The target is an NAD(P)H-dependent oxidoreductase from Flavobacteriaceae.

Target sequence: MKALIFNGSLDEESFRTSRRIAQFYADEFIKANLEVEQVHLSDYQIPIFQAKHMETPPQDVTRFIDAFRAADVMIWLTPLYHGGMTGVMKNALDWLELTSRDTPAYLTNKIIGFTCWSAGNQAMQGIQALDNVAKALRAWSLPYSIPISNMDLYINNEIADVYQKKMSMLAQLLIESKTR

Starting minibinder sequence: DTKEFIKNMFKDGFEEFLMEGLSFEEFEEKFEQFYKRVLKKLNLDEEQIEFAKELYEKFQKIYKRLKQ

Predicted complex (target, then binder):
Amino acid sequence: MKALIFNGSLDEESFRTSRRIAQFYADEFIKANLEVEQVHLSDYQIPIFQAKHMETPPQDVTRFIDAFRAADVMIWLTPLYHGGMTGVMKNALDWLELTSRDTPAYLTNKIIGFTCWSAGNQAMQGIQALDNVAKALRAWSLPYSIPISNMDLYINNEIADVYQKKMSMLAQLLIESKTR
Amino acid sequence: DTKEFIKNMFKDGFEEFLMEGLSFEEFEEKFEQFYKRVLKKLNLDEEQIEFAKELYEKFQKIYKRLKQ
Repeated sequence: MKALIFNGSLDEESFRTSRRIAQFYADEFIKANLEVEQVHLSDYQIPIFQAKHMETPPQDVTRFIDAFRAADVMIWLTPLYHGGMTGVMKNALDWLELTSRDTPAYLTNKIIGFTCWSAGNQAMQGIQALDNVAKALRAWSLPYSIPISNMDLYINNEIADVYQKKMSMLAQLLIESKTR
Repeated sequence: DTKEFIKNMFKDGFEEFLMEGLSFEEFEEKFEQFYKRVLKKLNLDEEQIEFAKELYEKFQKIYKRLKQ
């Protein structure tokens, strides 16, 4: 079973919240002996999606799509940007139209969990936006997701215990989702 | 090391508040609450507290300029 951690932020530094959350989930999947891939959009040069360019996708688009094809379970991560996910994340997801002729198409039968963080209390809005996209792409979304207030995320330079427990539970739900 | 973590945490908070579309007055209140919780939850020494204060004041000025 292969897990994909999809980071919708362009952050590069290991101390950035997006990277610390991604690494926490990676460590959880590694402990469970899953094969893990982290997709950070800063590692890809994905142009703005246009339908006329679907026949000759850039190599980084193909590399991105192949990572999604290979995954059985995923976690999608985003900061809250104007009530939703980042623009770069939505753009990358639009390129999954190239998988419309796969068997199965899009993200059919894949299981996806969500984590969104914001400085305030509105991160659930980002989770709802991700859920809409995941379902449009025919994925199953976990009934459990983690809206984070960044004010409460850290204690003594570590992810607060309450959030570590929530993230571990979300990871465990994904790990167990394919054993049935 | 720790200063780099503090800097990135403030960058994260600033960007997240900016992308909520807050006025400067709304930002000022919420970013102060963010700053106070950061200081409370990170066991910082005196030098690190002064560094955090400088970042807080810098980002407040930047946001004010962007929204005026």

All structures and effects on binding described here are computational predictions, not measurements.

## Variant 1: G21->N

Carrying G21->N, the binder forms a weaker predicted interaction with the target than the starting design, which serves as the template until a variant improves on it. Neither design is placed reliably on the target, so contacts cannot explain the loss. Binder position 21 lies in the loop after helix 1, where glycine may allow a turn that asparagine makes less easily.

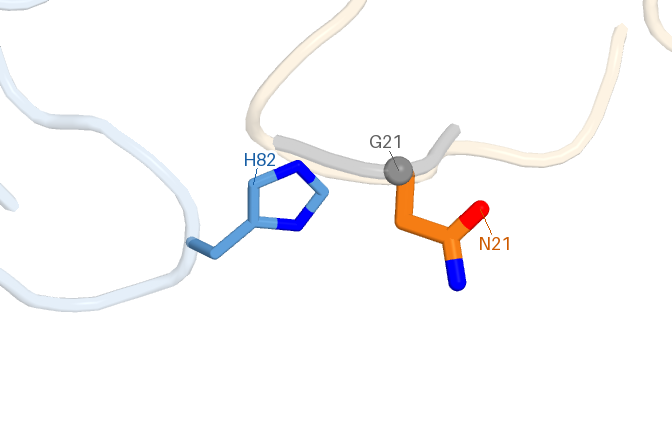
Close-up of G21->N, with the old side chain in gray, the new one in orange and target residue H82 in blue. Here and below, any dashes link polar atoms that lie close in one sampled model; the text follows the consensus of the predictions, so the two can differ.

## Variant 2: E16->W

The edit E16->W does not appreciably move predicted binding and is not kept. It replaces an acid in binder helix 1 with a large aromatic ring, but the added nonpolar surface leaves the binding mode unresolved.

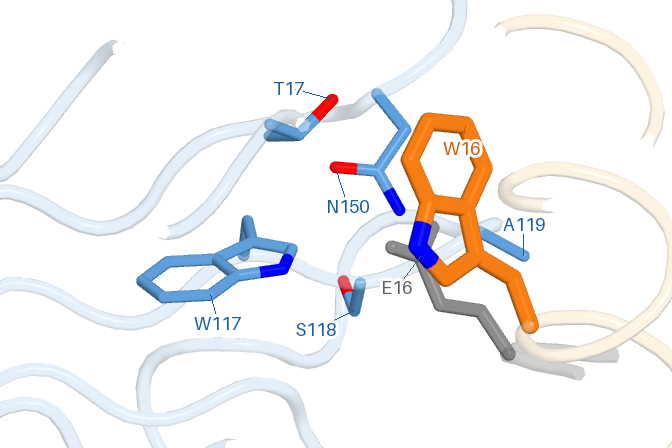
Close-up of E16->W with target residues T17, W117, S118, A119 and N150.

## Variant 3: R37->K

Following R37->K, the target is expected to be bound about as well as by the template, which stays unchanged. Lysine preserves the positive charge and much of the reach of arginine in binder helix 2. Docking is uncertain with either residue.

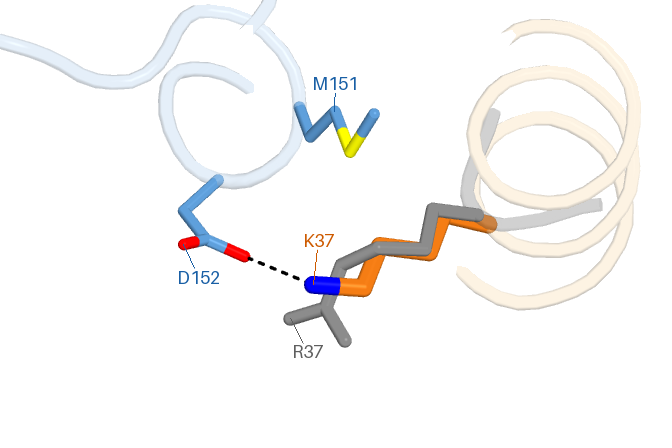
Close-up of R37->K with target residues M151 and D152.

## Variant 4: E16->Q

With E16->Q, the binder's modelled interaction roughly matches that of the template, and the edit is set aside. Glutamine has nearly the shape of glutamate without its charge. Neutralizing this helix 1 position is not enough to give a defined complex.

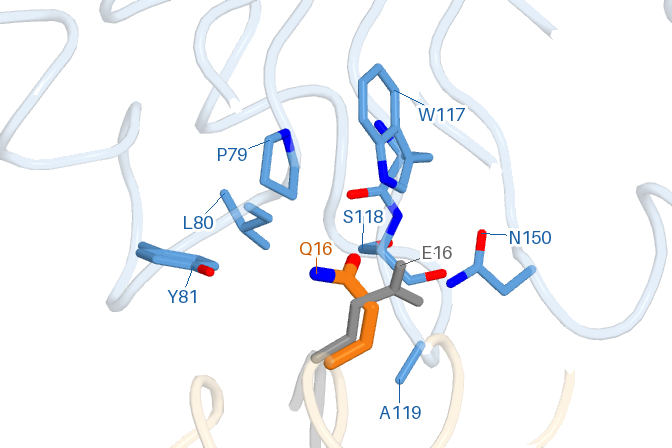
Close-up of E16->Q with target residues including L80, Y81, S118, A119 and N150.

## Variant 5: M19->Y

The edit M19->Y impairs predicted binding, so M19 stays. Near the end of binder helix 1, a flexible thioether gives way to a rigid, bulkier phenol. The ring may be harder to accommodate, although there are no dependable contacts to support this reading.

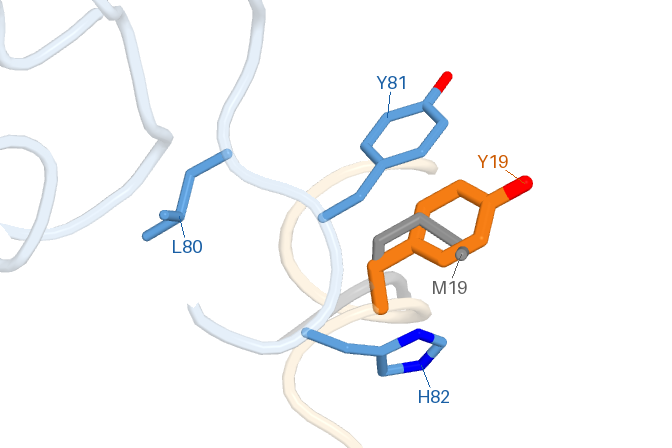
Close-up of M19->Y with target residues L80, Y81 and H82.

## Variant 6: R37->Q

After R37->Q, the target is predicted to be bound about as well as before, and the template keeps R37. The edit removes a positive charge from binder helix 2 but leaves the site polar. Since neither design docks convincingly, the tie says little about the value of that charge in a formed interface.

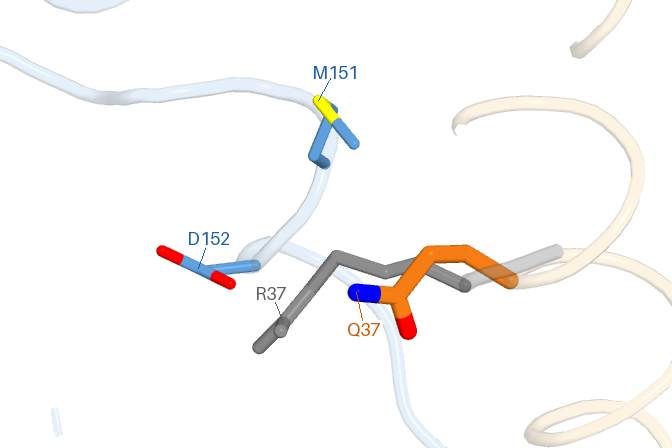
Close-up of R37->Q with target residues M151 and D152.

## Variant 7: E20->I

Bearing E20->I, the binder has a weaker computed interaction than the template, and the edit is dropped. The acid at the end of helix 1 becomes a hydrophobic, beta-branched residue. The binder's placement remains uncertain, so the loss cannot be traced to a contact.

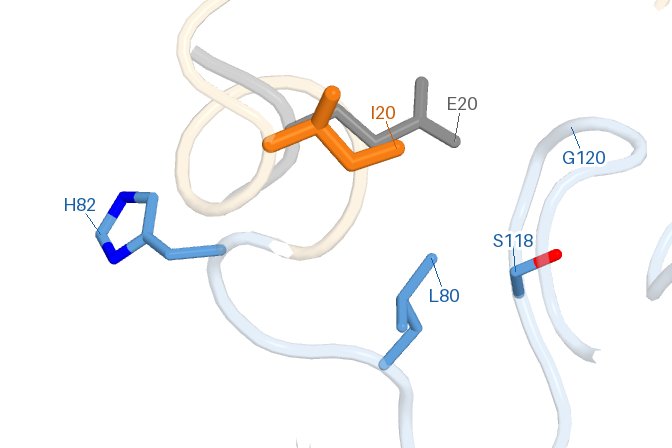
Close-up of E20->I with target residues L80, H82, S118 and G120.

## Variant 8: E20->N

The edit E20->N weakens modelled binding and is discarded, again without a trustworthy docking geometry. A polar and a nonpolar replacement both fall short of binder E20. This suggests that glutamate's charge or its suitability for a helix is useful here.

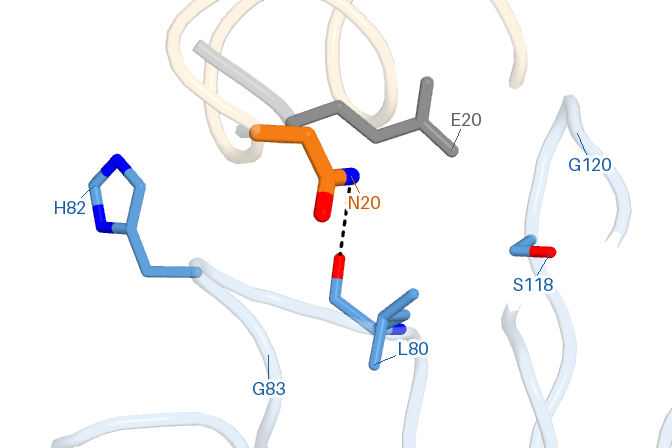
Close-up of E20->N with target residues L80, H82, G83, S118 and G120.

## Variant 9: D12->E

Following D12->E, the target is expected to be bound better than by the template, and this variant takes its place. The binder, previously without a clear position, now adopts a defined one. From helix 1, E12 rests against target R16 and T17, forms a salt bridge with R16, and hydrogen-bonds to both the backbone and the side chain of T17.

The edit adds a methylene group and leaves the charge unchanged, so the gain plausibly comes from reach, perhaps helped by glutamate's greater helix propensity. These contacts appear to outweigh any repulsion from nearby target D11.

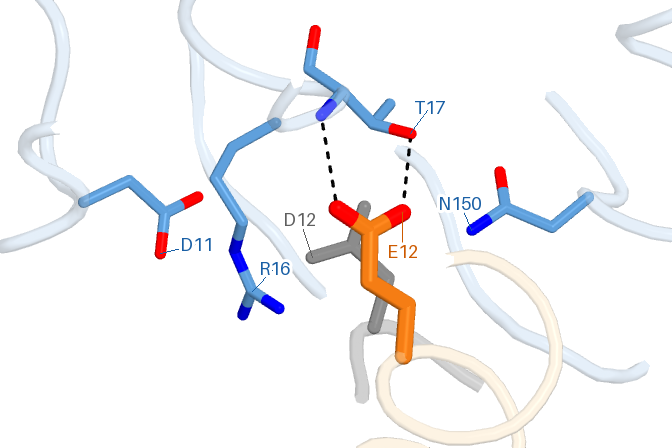
Close-up of D12->E with target residues D11, R16, T17 and N150.

## Variant 10: R37->W

Carrying R37->W, the binder forms a far weaker predicted interaction than the new template, and the edit is rejected. In the template, binder R37 lies against target M151 and makes a salt bridge with target D152. With tryptophan, the complex is no longer well defined.

The indole cannot pair with the acid, and its bulk may also fit poorly. Lysine and glutamine are tolerated here only in tests that lack E12 and a defined interface, so they do not separate the effect of charge from that of size.

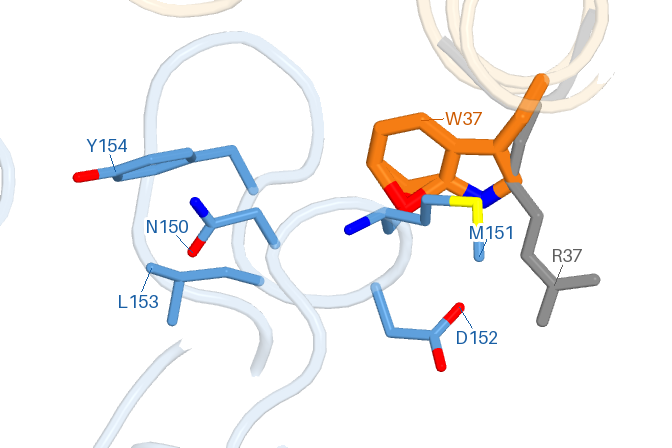
Close-up of R37->W with target residues N150, M151, D152, L153 and Y154.

## Variant 11: E16->V

The edit E16->V impairs computed binding and is not carried forward. Binder E16 sits against target S118 and A119, with hydrogen bonds to the A119 backbone and to target N150. The valine variant has no reliable placement.

Valine's side chain cannot form hydrogen bonds, and its branching close to the backbone is unfavorable in a helix. Either could contribute. The ties with tryptophan and glutamine come from a design that has no settled interface to disrupt.

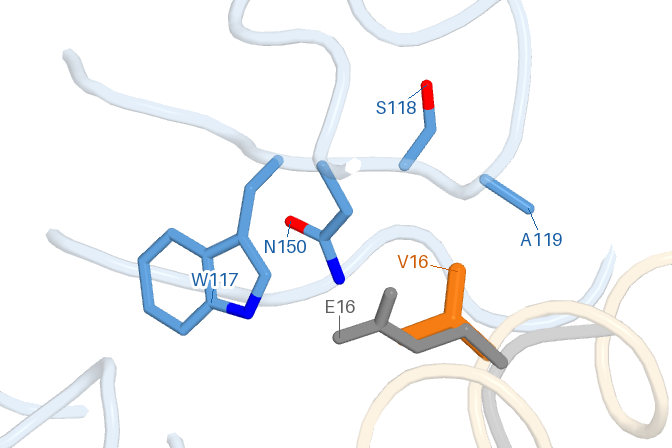
Close-up of E16->V with target residues W117, S118, A119 and N150.

## Variant 12: L42->Q

After L42->Q, the target is predicted to be bound far better, and the edit joins D12->E in the template. In the binder loop after helix 2, L42 only grazes target Y154, N156 and N157. Q42 hydrogen-bonds to the backbone of each. Its amide can both donate and accept hydrogen bonds, which probably suits this exposed main chain much better than a hydrocarbon does.

New contacts also appear elsewhere: binder F34 meets target A119, binder V38 meets target M151, and the backbone of binder N43 hydrogen-bonds to target N156. Anchoring the loop seems to seat helix 2 more closely on the target.

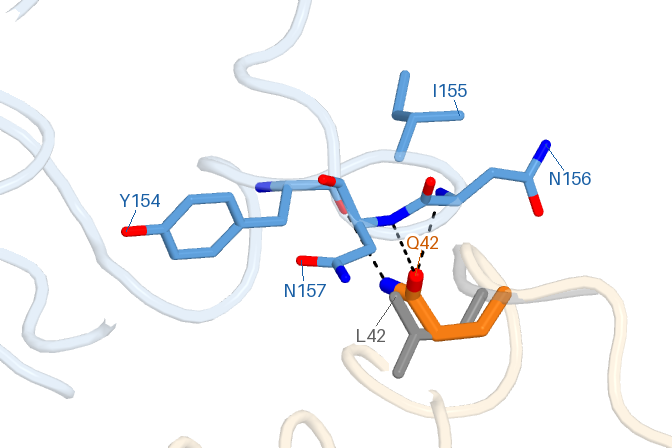
Close-up of L42->Q with target residues Y154, I155, N156 and N157.

## Variant 13: N8->V

With N8->V, the binder's modelled interaction is weaker than the template's, so N8 is retained. This helix 1 asparagine leans on target F15 and hydrogen-bonds to the F15 backbone and to target R16. Valine keeps the packing but loses the hydrogen bonds, and farther along the helix, binder E16 stops packing against target A119. Nonpolar contact with F15 apparently cannot replace the polar bonds, which may help to position the helix.

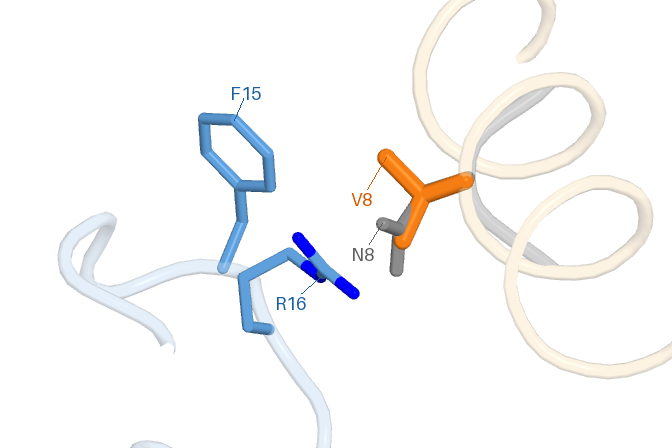
Close-up of N8->V with target residues F15 and R16.

## Variant 14: M9->I

The edit M9->I leaves predicted binding essentially where it is, and the template keeps M9. From binder helix 1, both methionine and isoleucine lie against target Y154. The aromatic ring seems to accept either hydrophobic shape as a partner.

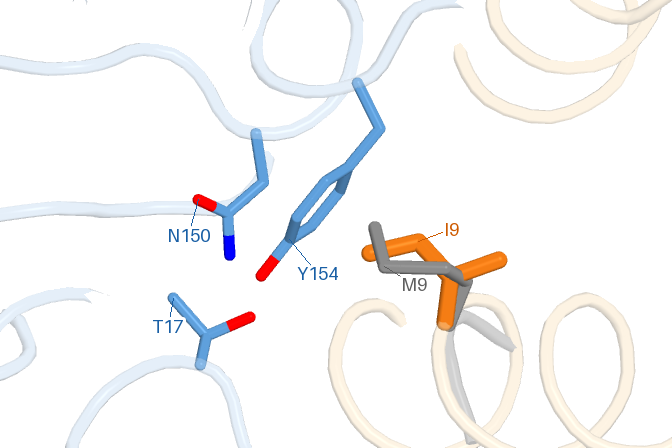
Close-up of M9->I with target residues T17, N150 and Y154.

## Variant 15: E12->S

Following E12->S, the target is expected to be bound far worse than by the template, and the edit is dropped. Serine makes only glancing contact with target R16 and N150. The salt bridge to R16 and the hydrogen bonds to target T17 are gone, and binder F34 also loses its packing against N150.

Serine is probably too short to reach glutamate's partners, and it has no charge to offer the arginine. Removing the like charge near target D11 does not make up for these losses.

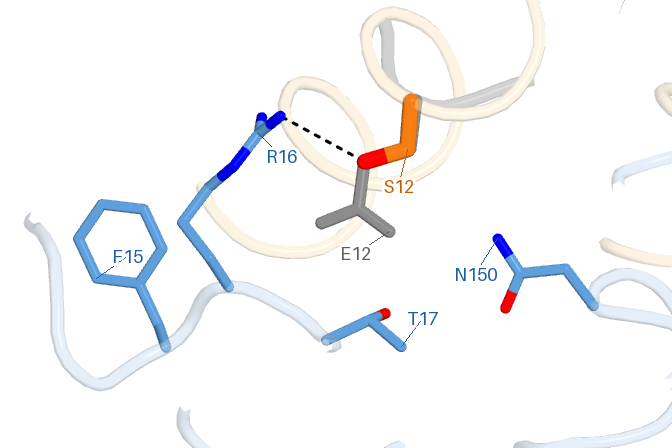
Close-up of E12->S with target residues F15, R16, T17 and N150.

## Variant 16: E16->S

Bearing E16->S, the binder forms a stronger computed interaction than the template, and the edit is adopted. Like glutamate, S16 sits against target S118 and A119 and hydrogen-bonds to the A119 backbone, but it gives up the bond to target N150.

Serine adds no contact, so contacts alone do not explain the gain. One possibility is that a small polar residue fits this close approach with less crowding and without burying a charge. Valine, though also compact, lacks the hydroxyl, while glutamine and tryptophan offer no reduction in size.

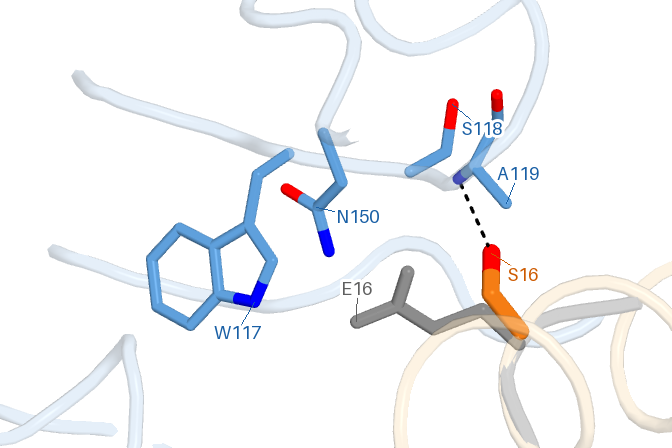
Close-up of E16->S with target residues W117, S118, A119 and N150.

## Variant 17: E12->H

The edit E12->H severely impairs predicted binding and is rejected. Binder E12 holds target R16 and T17 through its salt bridge and hydrogen bonds, whereas the histidine variant cannot be placed with any certainty. An imidazole can form hydrogen bonds but supplies no negative charge. Taken with aspartate and serine, the result suggests that this site needs both the charge and the length of glutamate.

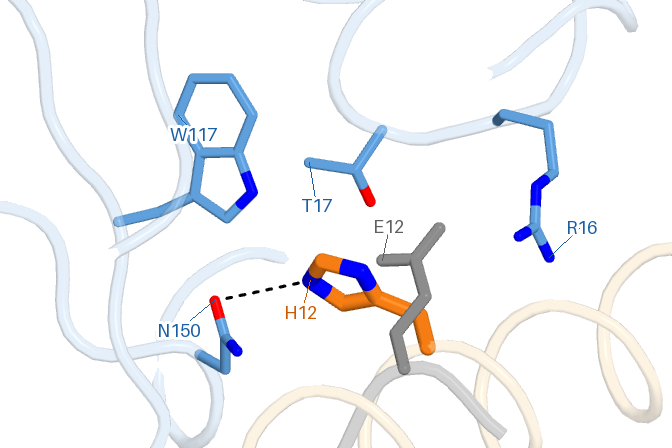
Close-up of E12->H with target residues R16, T17, W117 and N150.

## The resulting design and the target's preferences

The best design overall is variant 16, which carries D12->E, L42->Q and E16->S. It is predicted to bind far better than the starting design, and its interface is modelled with confidence.

Final minibinder sequence: DTKEFIKNMFKEGFESFLMEGLSFEEFEEKFEQFYKRVLKKQNLDEEQIEFAKELYEKFQKIYKRLKQ

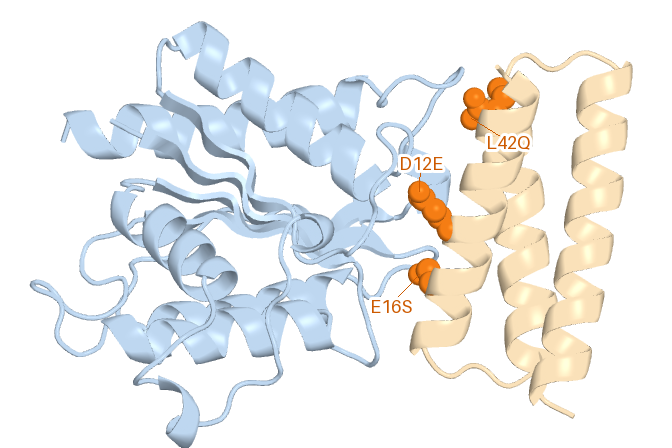
The whole final complex, with the target in pale blue, the binder in pale orange and the side chains that differ from the start as orange spheres.

The predictions favor polar side chains of well-matched length at three binder positions. Position 12 calls for glutamate, to engage target R16 and T17. Position 42 benefits from glutamine, whose amide bonds to the backbone of target Y154, N156 and N157. Position 16 does best with a small polar serine against target S118 and A119.

Other polar contacts support these. Binder N8 hydrogen-bonds to target F15 and R16, and binder R37 pairs with target D152. The model also shows salt bridges from binder E15 to target R16 and from binder K41 to target D152, though no variant tests them.

Hydrophobic packing completes the interface. Binder F5 and M9 cover target Y154, with isoleucine about as good at position 9. Binder F17 and F34 meet target A119, binder F34 and V38 meet target M151, and binder M19 lies against target Y81 and H82.

The predictions disfavor shortening or neutralizing binder E12, and they disfavor nonpolar replacements for its fellow polar anchors, namely valine at 8 or 16, tryptophan at 37 and leucine at 42. On weaker evidence, from designs without a defined interface, they also favor leaving binder M19, E20 and G21 as they are.